Designing an antibody Fv against a PemK/MazF family toxin

The target is a type II toxin-antitoxin system PemK/MazF family toxin from Micromonosporaceae.

Target sequence: MRRGTVVGHALRDRRFVVVSCQAITDTGTVVVAEIADAVPSGARGMLAVPLTDADPVPGAVLSWRINYMAADRLGGQLGELSAETVERLDMALRATLDL

Starting binder, with its heavy chain (HC) and light chain (LC) each numbered sequentially: VH: QVQLVQSGAEVKKPGASVKVSCKASGYNFRYSVISWVRQAPGQGLEWMGVIFPGLKANYAQKLQGRVTMTTDTSTSTAYMELRSLRSDDTAVYYCARHKGLIMDVWGQGTTVTVSS VL: DIQMTQSPSSLSASVGDRVTITCRASEDISDALSWYQQKPGKAPKLLIYAASSLQTGVPSRFSGSGSGTDFTLTISSLQPEDFATYYCQQDLKGTTFGQGTKLEIK

Predicted structure:
């Protein structure tokens, strides 16, 4: 799995996208951002990344819902985000993290 | 230091348009969300919409179709244009920079008066 | 739309008083609540975010509490510079301000 991979949770109905670089992910600790079912309205919608038909699942990536997880707590891989969606995610992460 | 400096006061007739500018300094304009908020005389604050530079804005539903928000990253300037002005659009118009989801720095305000 | 209702609409108090202003959301907003202070002719100033977090540079006599639908701003010992209008604001679904609470000198 790599940056932009969409994964499930091993035990719960939750979905994530991997946002860590390969070197960090290879340590067995993965940094993820949560995927919600719907795009939030207002300012939250500016920091969320809507998923499109080019992406493996519907919903939106919530750039402020970042966490680390052990790789064995993740479920199956559901596909890869499109390059366009990853670019939007990079913008949203910079805004969220004040970079 | 983070600063937002807005354009000067405007007097307009009903049916006209107004475009307010908001020049930012002291932070990375490209990666910060900006809201526009207005306040009619003696009234509370009303959120108008929000824009992330380079993306389409999200507008308050009651203003949809009359408002356009844009940005120019080369000059670090945000713009809000309100069309088909009515007397009840008389207000002070503020831009506000978001740190995450919070509006932590505000412009000085731009008074727009709509009168016949 | 989430409606934000502040109480009271206005109040009078003396320097040194403890003042409490409340804000009620029409639906559960978790902690997605900010408080602003506005003086006449000035832009609003952020005081509290995430219901209870104090913004940098804001005096510690200001505090926020609550979650869900009921929120409170408290000024523990009122100072002359605290006479202003106070607004709450939710950011969970769109952005909505309360109608304001004017705090006047007694």
């Amino acid at each position: 799995m790599r940056r932009g991979t969409v994964v499930g949770h091993a035990l719960r109905d939750r979905r994530f996208v991997v946002v860590s670089c390969q070197a960090i992910t290879d340590t067995g600790t993965v940094v993820v951002a949560e995927i919600a079912d719907a795009v939030p309205s207002g300012a939250r919608g500016m920091l969320a990344v809507p998923l499109t038909d080019a992406d493996p699942v519907p919903g939106a990536v919530l750039s402020w819902r970042i966490n680390y997880m052990a790789a064995d707590r993740l479920g199956g891989q559901l596909g890869e985000l499109s390059a366009e969606t990853v670019e939007r995610l990079d913008m949203a992460l910079r805004a969220t993290l004040d970079l | 230091q983070v600063q937002l400096v807005q354009s000067g006061a405007e007097v307009k007739k009903p049916g006209a348009s107004v475009k307010v500018s908001c020049k930012a300094s002291g932070y990375n304009f490209r990666y910060s969300v900006i809201s526009w908020v207005r306040q009619a005389p003696g009234q509370g604050l009303e959120w108008m919409g929000v824009i992330f530079p380079g993306l389409k804005a999200n507008y308050a539903q009651k203003l949809q179709g009359r408002v356009t928000m844009t940005t120019d990253t080369s000059t670090s300037t945000a713009y809000m244009e309100l069309r088909s002005l009515r007397s009840d659009d008389t207000a002070v118009y503020y831009c506000a920079r978001h740190k995450g989801l919070i509006m932590d720095v505000w412009g000085q305000g731009t008074t727009v008066t709509v009168s016949s | 739309d989430i409606q934000m209702t502040q109480s009271p609409s206005s109040l009078s108090a003396s320097v040194g008083d403890r003042v409490t202003i409340t804000c009620r959301a029409s639906e559960d907003i978790s902690d997605a609540l900010s408080w602003y202070q506005q003086k006449p002719g000035k832009a609003p100033k952020l005081l509290i975010y995430a219901a209870s977090s104090l913004q940098t540079g804001v005096p510690s006599r200001f505090s926020g509490s609550g979650s869900g639908t009921d929120f409170t701003l408290t000024i523990s010992s009122l100072q002359p510079e605290d006479f202003a209008t106070y607004y709450c604001q939710q950011d969970l679904k769109g952005t909505t301000f309360g109608q304001g609470t004017k705090l006047e000198i007694k």

Nothing here is measured in a lab: structures and outcomes alike are computed predictions.

1. Q: Is HC H98V, in CDR-H3, harmful or helpful to the complex? A: Very harmful, by prediction. HC H98 only grazes target A43, yet with valine there the binder cannot be placed reliably on the target. So light a contact does not explain the loss; perhaps the histidine supports the loop's shape. The starting design remains the running best.

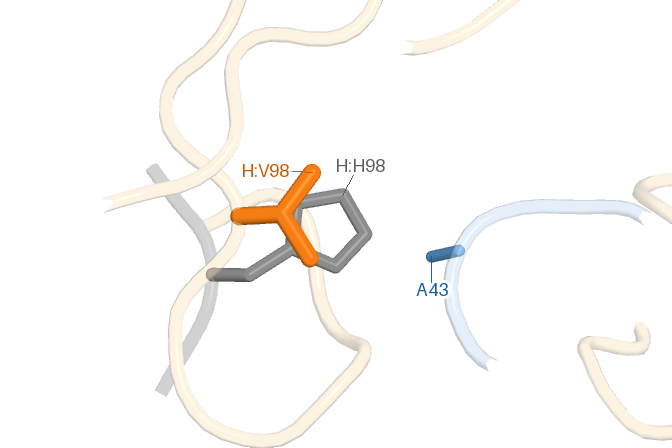
HC H98V is shown with the old side chain in gray, the new one in orange and target A43 in blue. These views use one predicted model apiece and draw its polar contacts as dashes; the text follows the consensus of the predictions, so the two can differ.

2. Q: Is the LC A32F mutant, altered in CDR-L1, a stronger binder? A: No, it is predicted to be far weaker. The alanine sits just within reach of target R44, and the mutant has no dependable binding arrangement. A phenyl ring may be too bulky for the space beside that arginine. LC A32 stays.

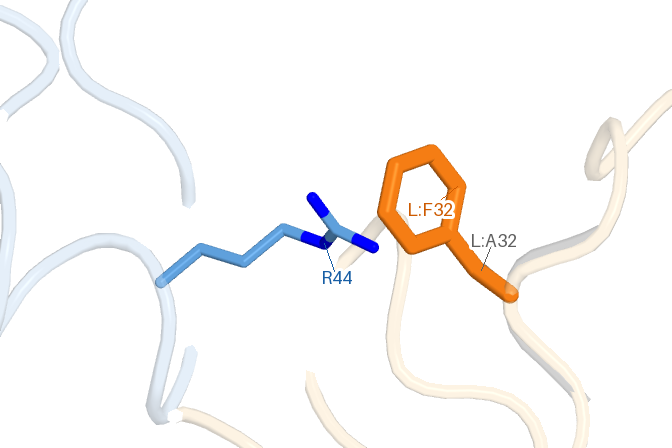
LC A32F is laid onto the earlier design's pose, beside target R44.

3. Q: Suppose LC L92G is introduced into CDR-L3. What happens to binding? A: It is expected to weaken. Leucine and glycine both make only marginal contact with target R44, and HC F52 even gains a contact with target A92, so the contacts offer no clear cause. Glycine may make the loop too flexible. The swap is dropped.

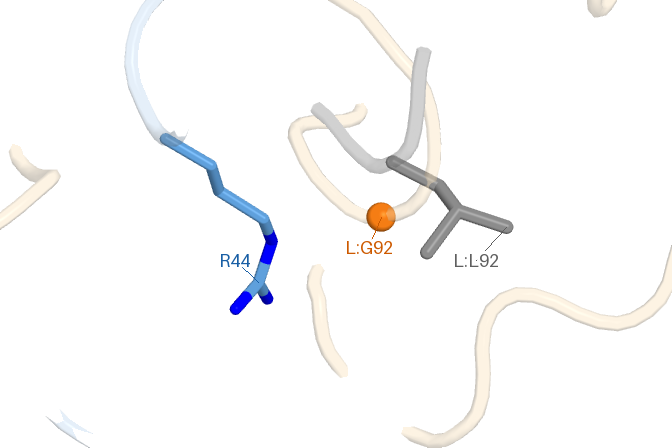
LC L92G is shown with target R44.

4. Q: Does HC N58E, in CDR-H2, harm or help the complex? A: It is predicted to help. The asparagine lies against target M46, whereas the glutamate rests on target S41 and hydrogen-bonds to the backbone of target G42. A carboxylate is a good acceptor for a backbone NH, and the longer side chain plausibly brings it within reach of this target loop. Although HC V50 loses its contact with target A43, the mutant becomes the running best.

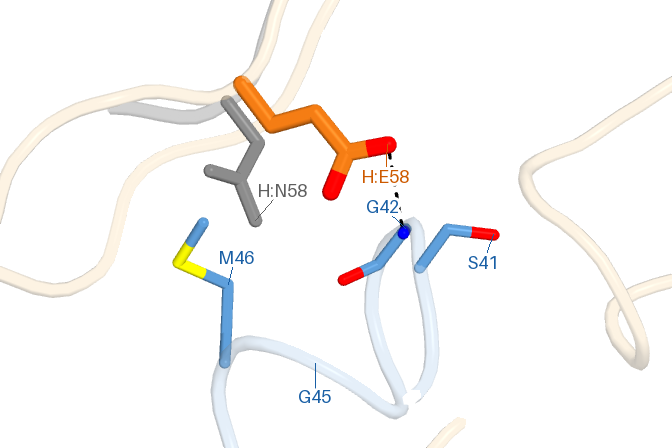
HC N58E is shown among target S41, G42, G45 and M46.

5. Q: Does the LC D91K mutant, altered in CDR-L3, bind more strongly? A: No, its predicted binding is far weaker. The aspartate holds target R44 through a salt bridge and a backbone hydrogen bond. With lysine, no trustworthy complex emerges, probably because a positive charge now faces the positive arginine. The running best keeps LC D91.

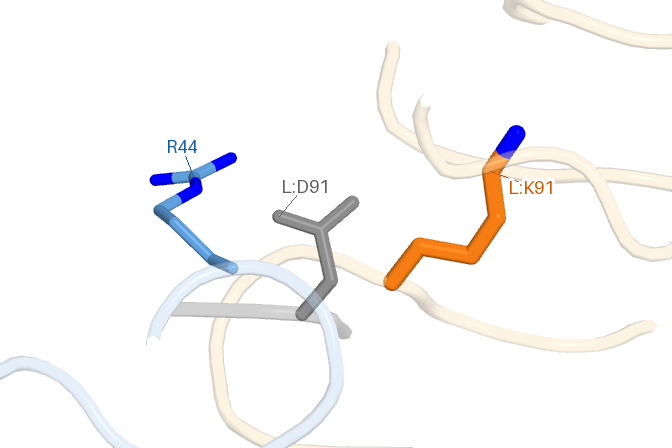
LC D91K appears with target R44.

6. Q: Suppose HC L101F is made in CDR-H3. How does binding respond? A: It is expected to improve. The leucine touches target A43, R44 and L47; the phenylalanine keeps R44 and L47 and reaches target W64 in place of A43. LC L92 also settles more closely against target R44. The larger, flat ring likely suits the hydrophobic surface offered by target L47 and W64. This swap joins HC N58E in the running best.

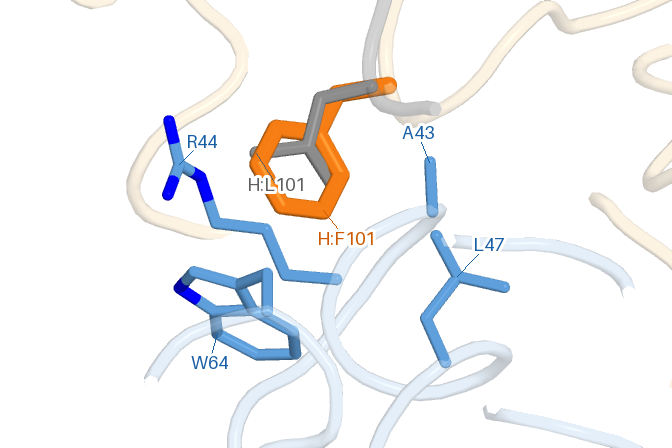
HC L101F is shown with target A43, R44, L47 and W64.

7. Q: Is HC Y31N, in CDR-H1, harmful or helpful? A: Harmful, as modelled. The tyrosine lies along M91 and R94 on a target helix. Asparagine instead touches target A95 and hydrogen-bonds to the backbone of target L99, while LC L92 eases off target R44. The new bond apparently cannot replace a broad ring lying against long side chains. HC Y31 stays.

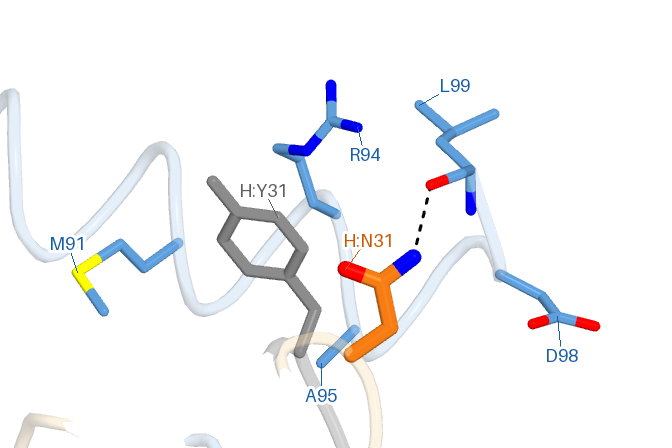
HC Y31N is shown with target M91, R94, A95, D98 and L99.

8. Q: Is the HC F52W mutant, altered in CDR-H2, a stronger binder? A: No, it is computed to be much weaker. Tryptophan keeps the phenylalanine's contacts with target M46, M91 and A95 and adds target A92. Nearby, HC K56 meets target M46 and HC V33 loses target L47. These contacts do not account for so large a drop, though the bigger ring may strain a closely fitted site. The swap is dropped.

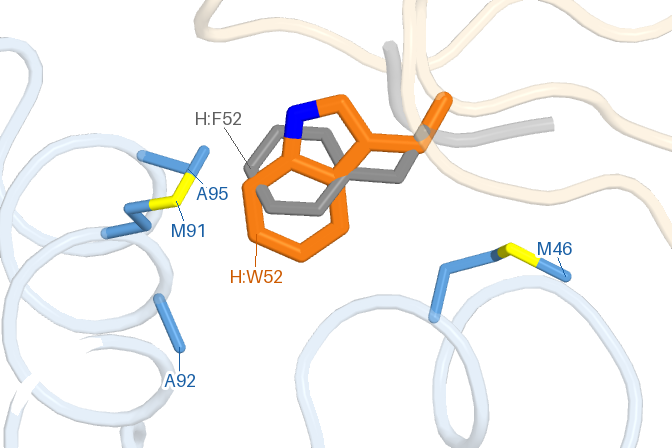
HC F52W appears among target M46, M91, A92 and A95.

9. Q: Suppose LC G94S is introduced into CDR-L3. What happens to binding? A: Little change is predicted. Glycine and serine both make a backbone hydrogen bond to target S41, which presumably explains why adding a small side chain matters so little. The running best keeps the glycine.

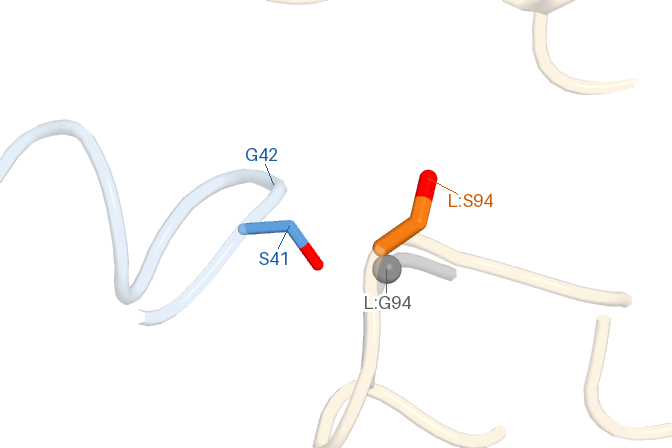
LC G94S is shown beside target S41 and G42.

10. Q: Does LC D91W harm or help the complex? A: It is predicted to harm it. The aspartate's salt bridge and backbone hydrogen bond to target R44 give way to a glancing touch from tryptophan. LC L92 trades its packing against that arginine for a backbone hydrogen bond, and HC F101 gains target A43. Neither seems to make up for the lost charge pair, and the swap is set aside.

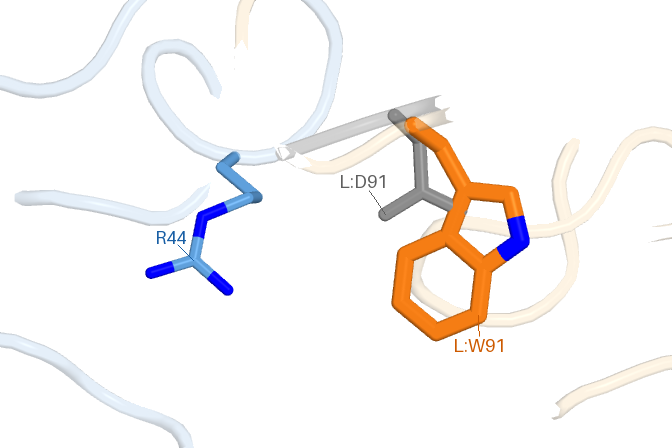
LC D91W is shown with target R44.

11. Q: Does the HC Y31I mutant bind more strongly? A: No, its modelled binding is weaker. Isoleucine keeps target R94 and picks up A95, but lets go of M91. Elsewhere HC V33 loses target L47, while HC K56 gains contact with target M46 and hydrogen bonds to the backbone of target G45 and A48. Since asparagine also gives up target M91, the tyrosine's reach to that residue probably matters. HC Y31 is retained.

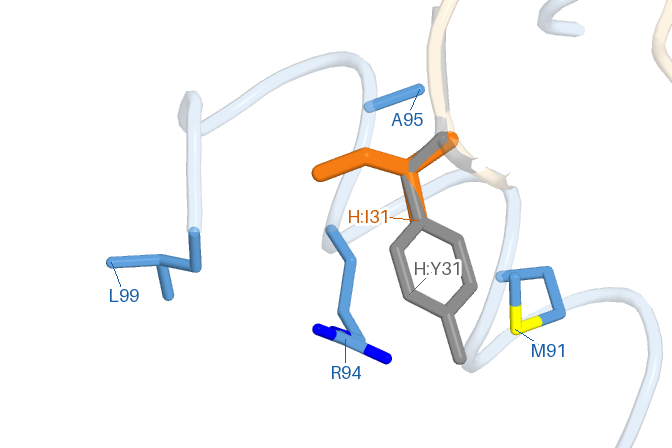
HC Y31I appears with target M91, R94, A95 and L99.

12. Q: Suppose the binder carries LC L92E. How does binding respond? A: It is expected to stay about the same. The leucine rests against target R44, whereas glutamate only skims it and forms no salt bridge despite its opposite charge. Taken with the glycine mutant, this suggests that having a side chain here matters more than its chemistry. The running best keeps the leucine.

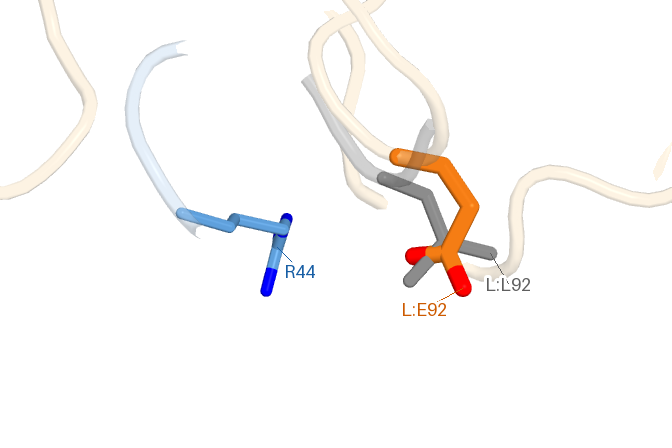
LC L92E is shown beside target R44.

13. Q: Is HC V33E, in CDR-H1, harmful or helpful? A: Very harmful, by prediction. Both valine and glutamate sit against target M46 and L47, and HC F101 gains a contact with target A43. The likely cost is burying a carboxylate among hydrophobic side chains, where it sheds water without finding a charged partner. HC V33 stays.

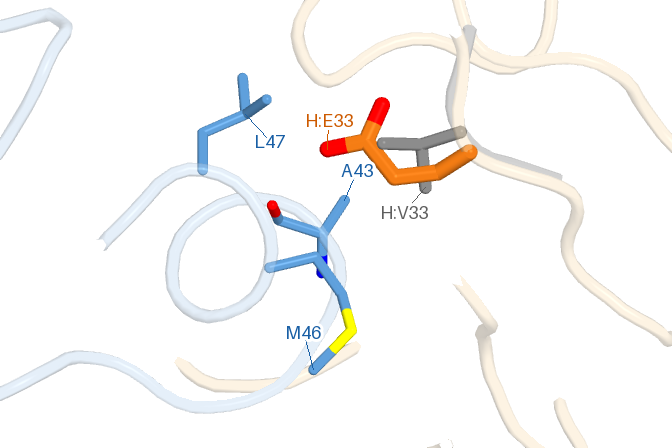
HC V33E is shown with target A43, M46 and L47.

14. Q: Is the HC I51L mutant, altered in CDR-H2, a stronger binder? A: No, it is predicted to bind about as well. Either residue merely brushes target M46, so exchanging these similar hydrophobic side chains probably leaves the binding surface much as it is. The swap is not carried forward.

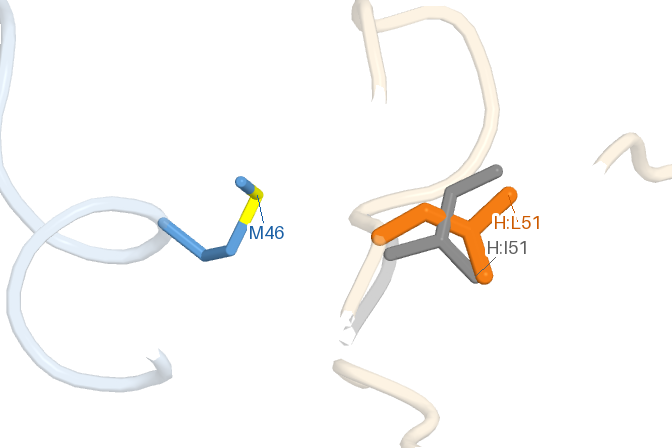
HC I51L appears with target M46.

15. Q: Suppose HC F52D is introduced. What happens to binding? A: It is expected to weaken sharply. The phenylalanine spans target M46, M91 and A95, but aspartate reaches only M46. HC V33 also loses target L47, and LC L92 loosens from target R44. A short, charged side chain seems ill suited to this nonpolar patch; given the tryptophan result, size and hydrophobicity both appear to count. HC F52 stays.

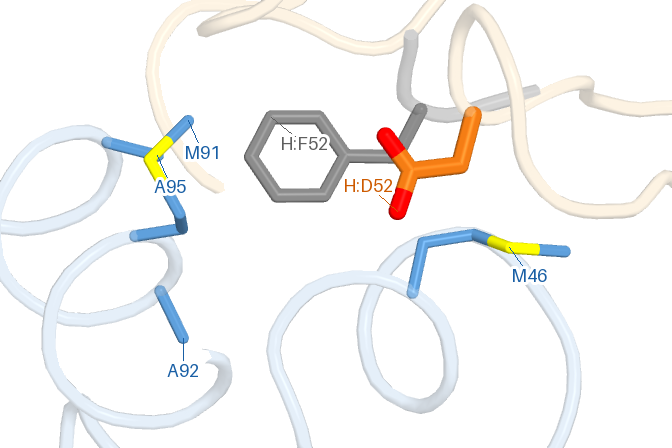
HC F52D is shown among target M46, M91, A92 and A95.

16. Q: Does LC D91A harm or help the complex? A: It harms it, as computed. Alanine preserves the backbone hydrogen bond to target R44 but cannot form the salt bridge, which points to the charge as the aspartate's contribution. That fits the series: neutral alanine and tryptophan fare worse, and positive lysine far worse. The running best is unchanged.

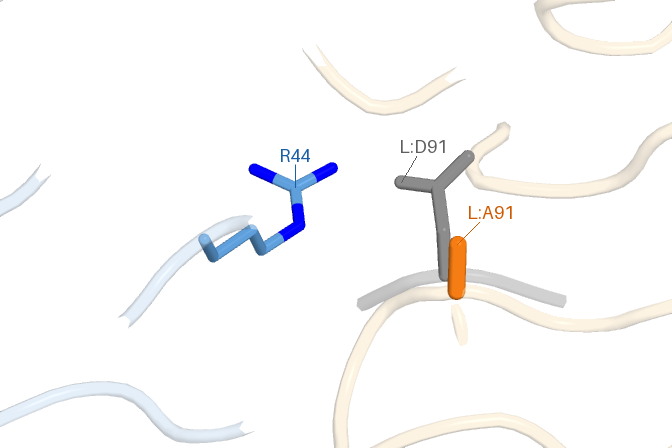
LC D91A is shown beside target R44.

17. Q: Does the HC L55W mutant, altered in CDR-H2, bind more strongly? A: Yes, it is predicted to. Leucine leans only on target R88, while tryptophan covers target V49, R88, M91 and A92, bridging a strand and a helix. HC K56 gains contact with target M46 and hydrogen bonds to the backbone of target G45 and A48, and HC V33 loses target L47. Those same shifts accompany the unfavorable HC Y31I swap, so the indole's broad packing is the likelier source of the gain. This mutant becomes the running best.

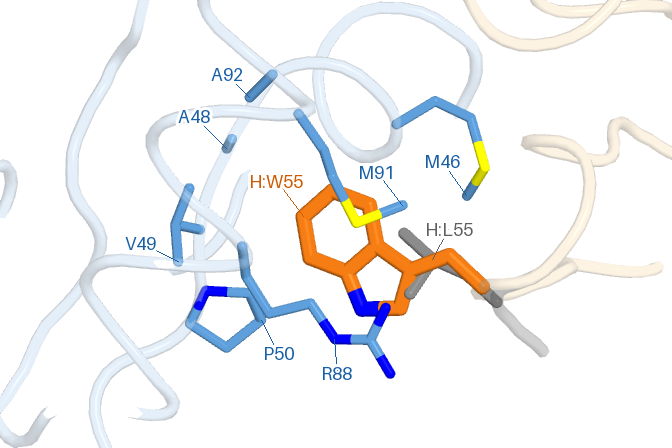
HC L55W is shown with target M46, A48, V49, P50, R88, M91 and A92.

The best design overall carries HC N58E, HC L101F and HC L55W. It is predicted to bind far better than the starting design, with a confidently modelled interface.

Final sequence: VH: QVQLVQSGAEVKKPGASVKVSCKASGYNFRYSVISWVRQAPGQGLEWMGVIFPGWKAEYAQKLQGRVTMTTDTSTSTAYMELRSLRSDDTAVYYCARHKGFIMDVWGQGTTVTVSS VL: DIQMTQSPSSLSASVGDRVTITCRASEDISDALSWYQQKPGKAPKLLIYAASSLQTGVPSRFSGSGSGTDFTLTISSLQPEDFATYYCQQDLKGTTFGQGTKLEIK

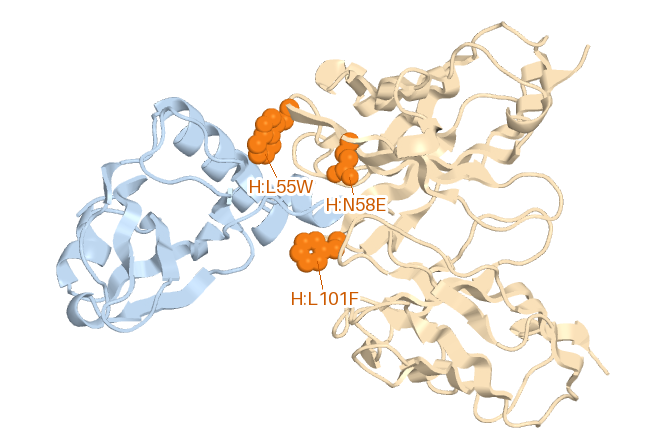
The whole final complex shows the target in pale blue and the binder in pale orange, with side chains that differ from the start as orange spheres.

Against this target, the predictions favor aromatic side chains sized to its nonpolar surfaces. HC F52 spans target M46, M91 and A95; HC W55 links target V49 to the helix bearing R88, M91 and A92; HC Y31 lies along target M91, R94 and A95; and HC F101 covers target A43, R44, L47 and W64. Small hydrophobic HC V33 and V50 also sit against target M46.

They favor acidic residues where a specific partner is available: LC D91 for target R44, and HC E58 for the backbone of target G42. HC K56 adds hydrogen bonds to the backbone of target G45 and A48, and LC G94 makes a backbone hydrogen bond to target S41. LC G94S, LC L92E and HC I51L are tolerated without benefit.

They disfavor negative charge at HC 33 or 52, a neutral or especially a positive residue at LC 91, and extra bulk at HC 52 or LC 32. Smaller replacements for HC Y31 also fare poorly, as do HC H98V and LC L92G, even though the residues those two swaps replace make little direct contact with the target in the starting design.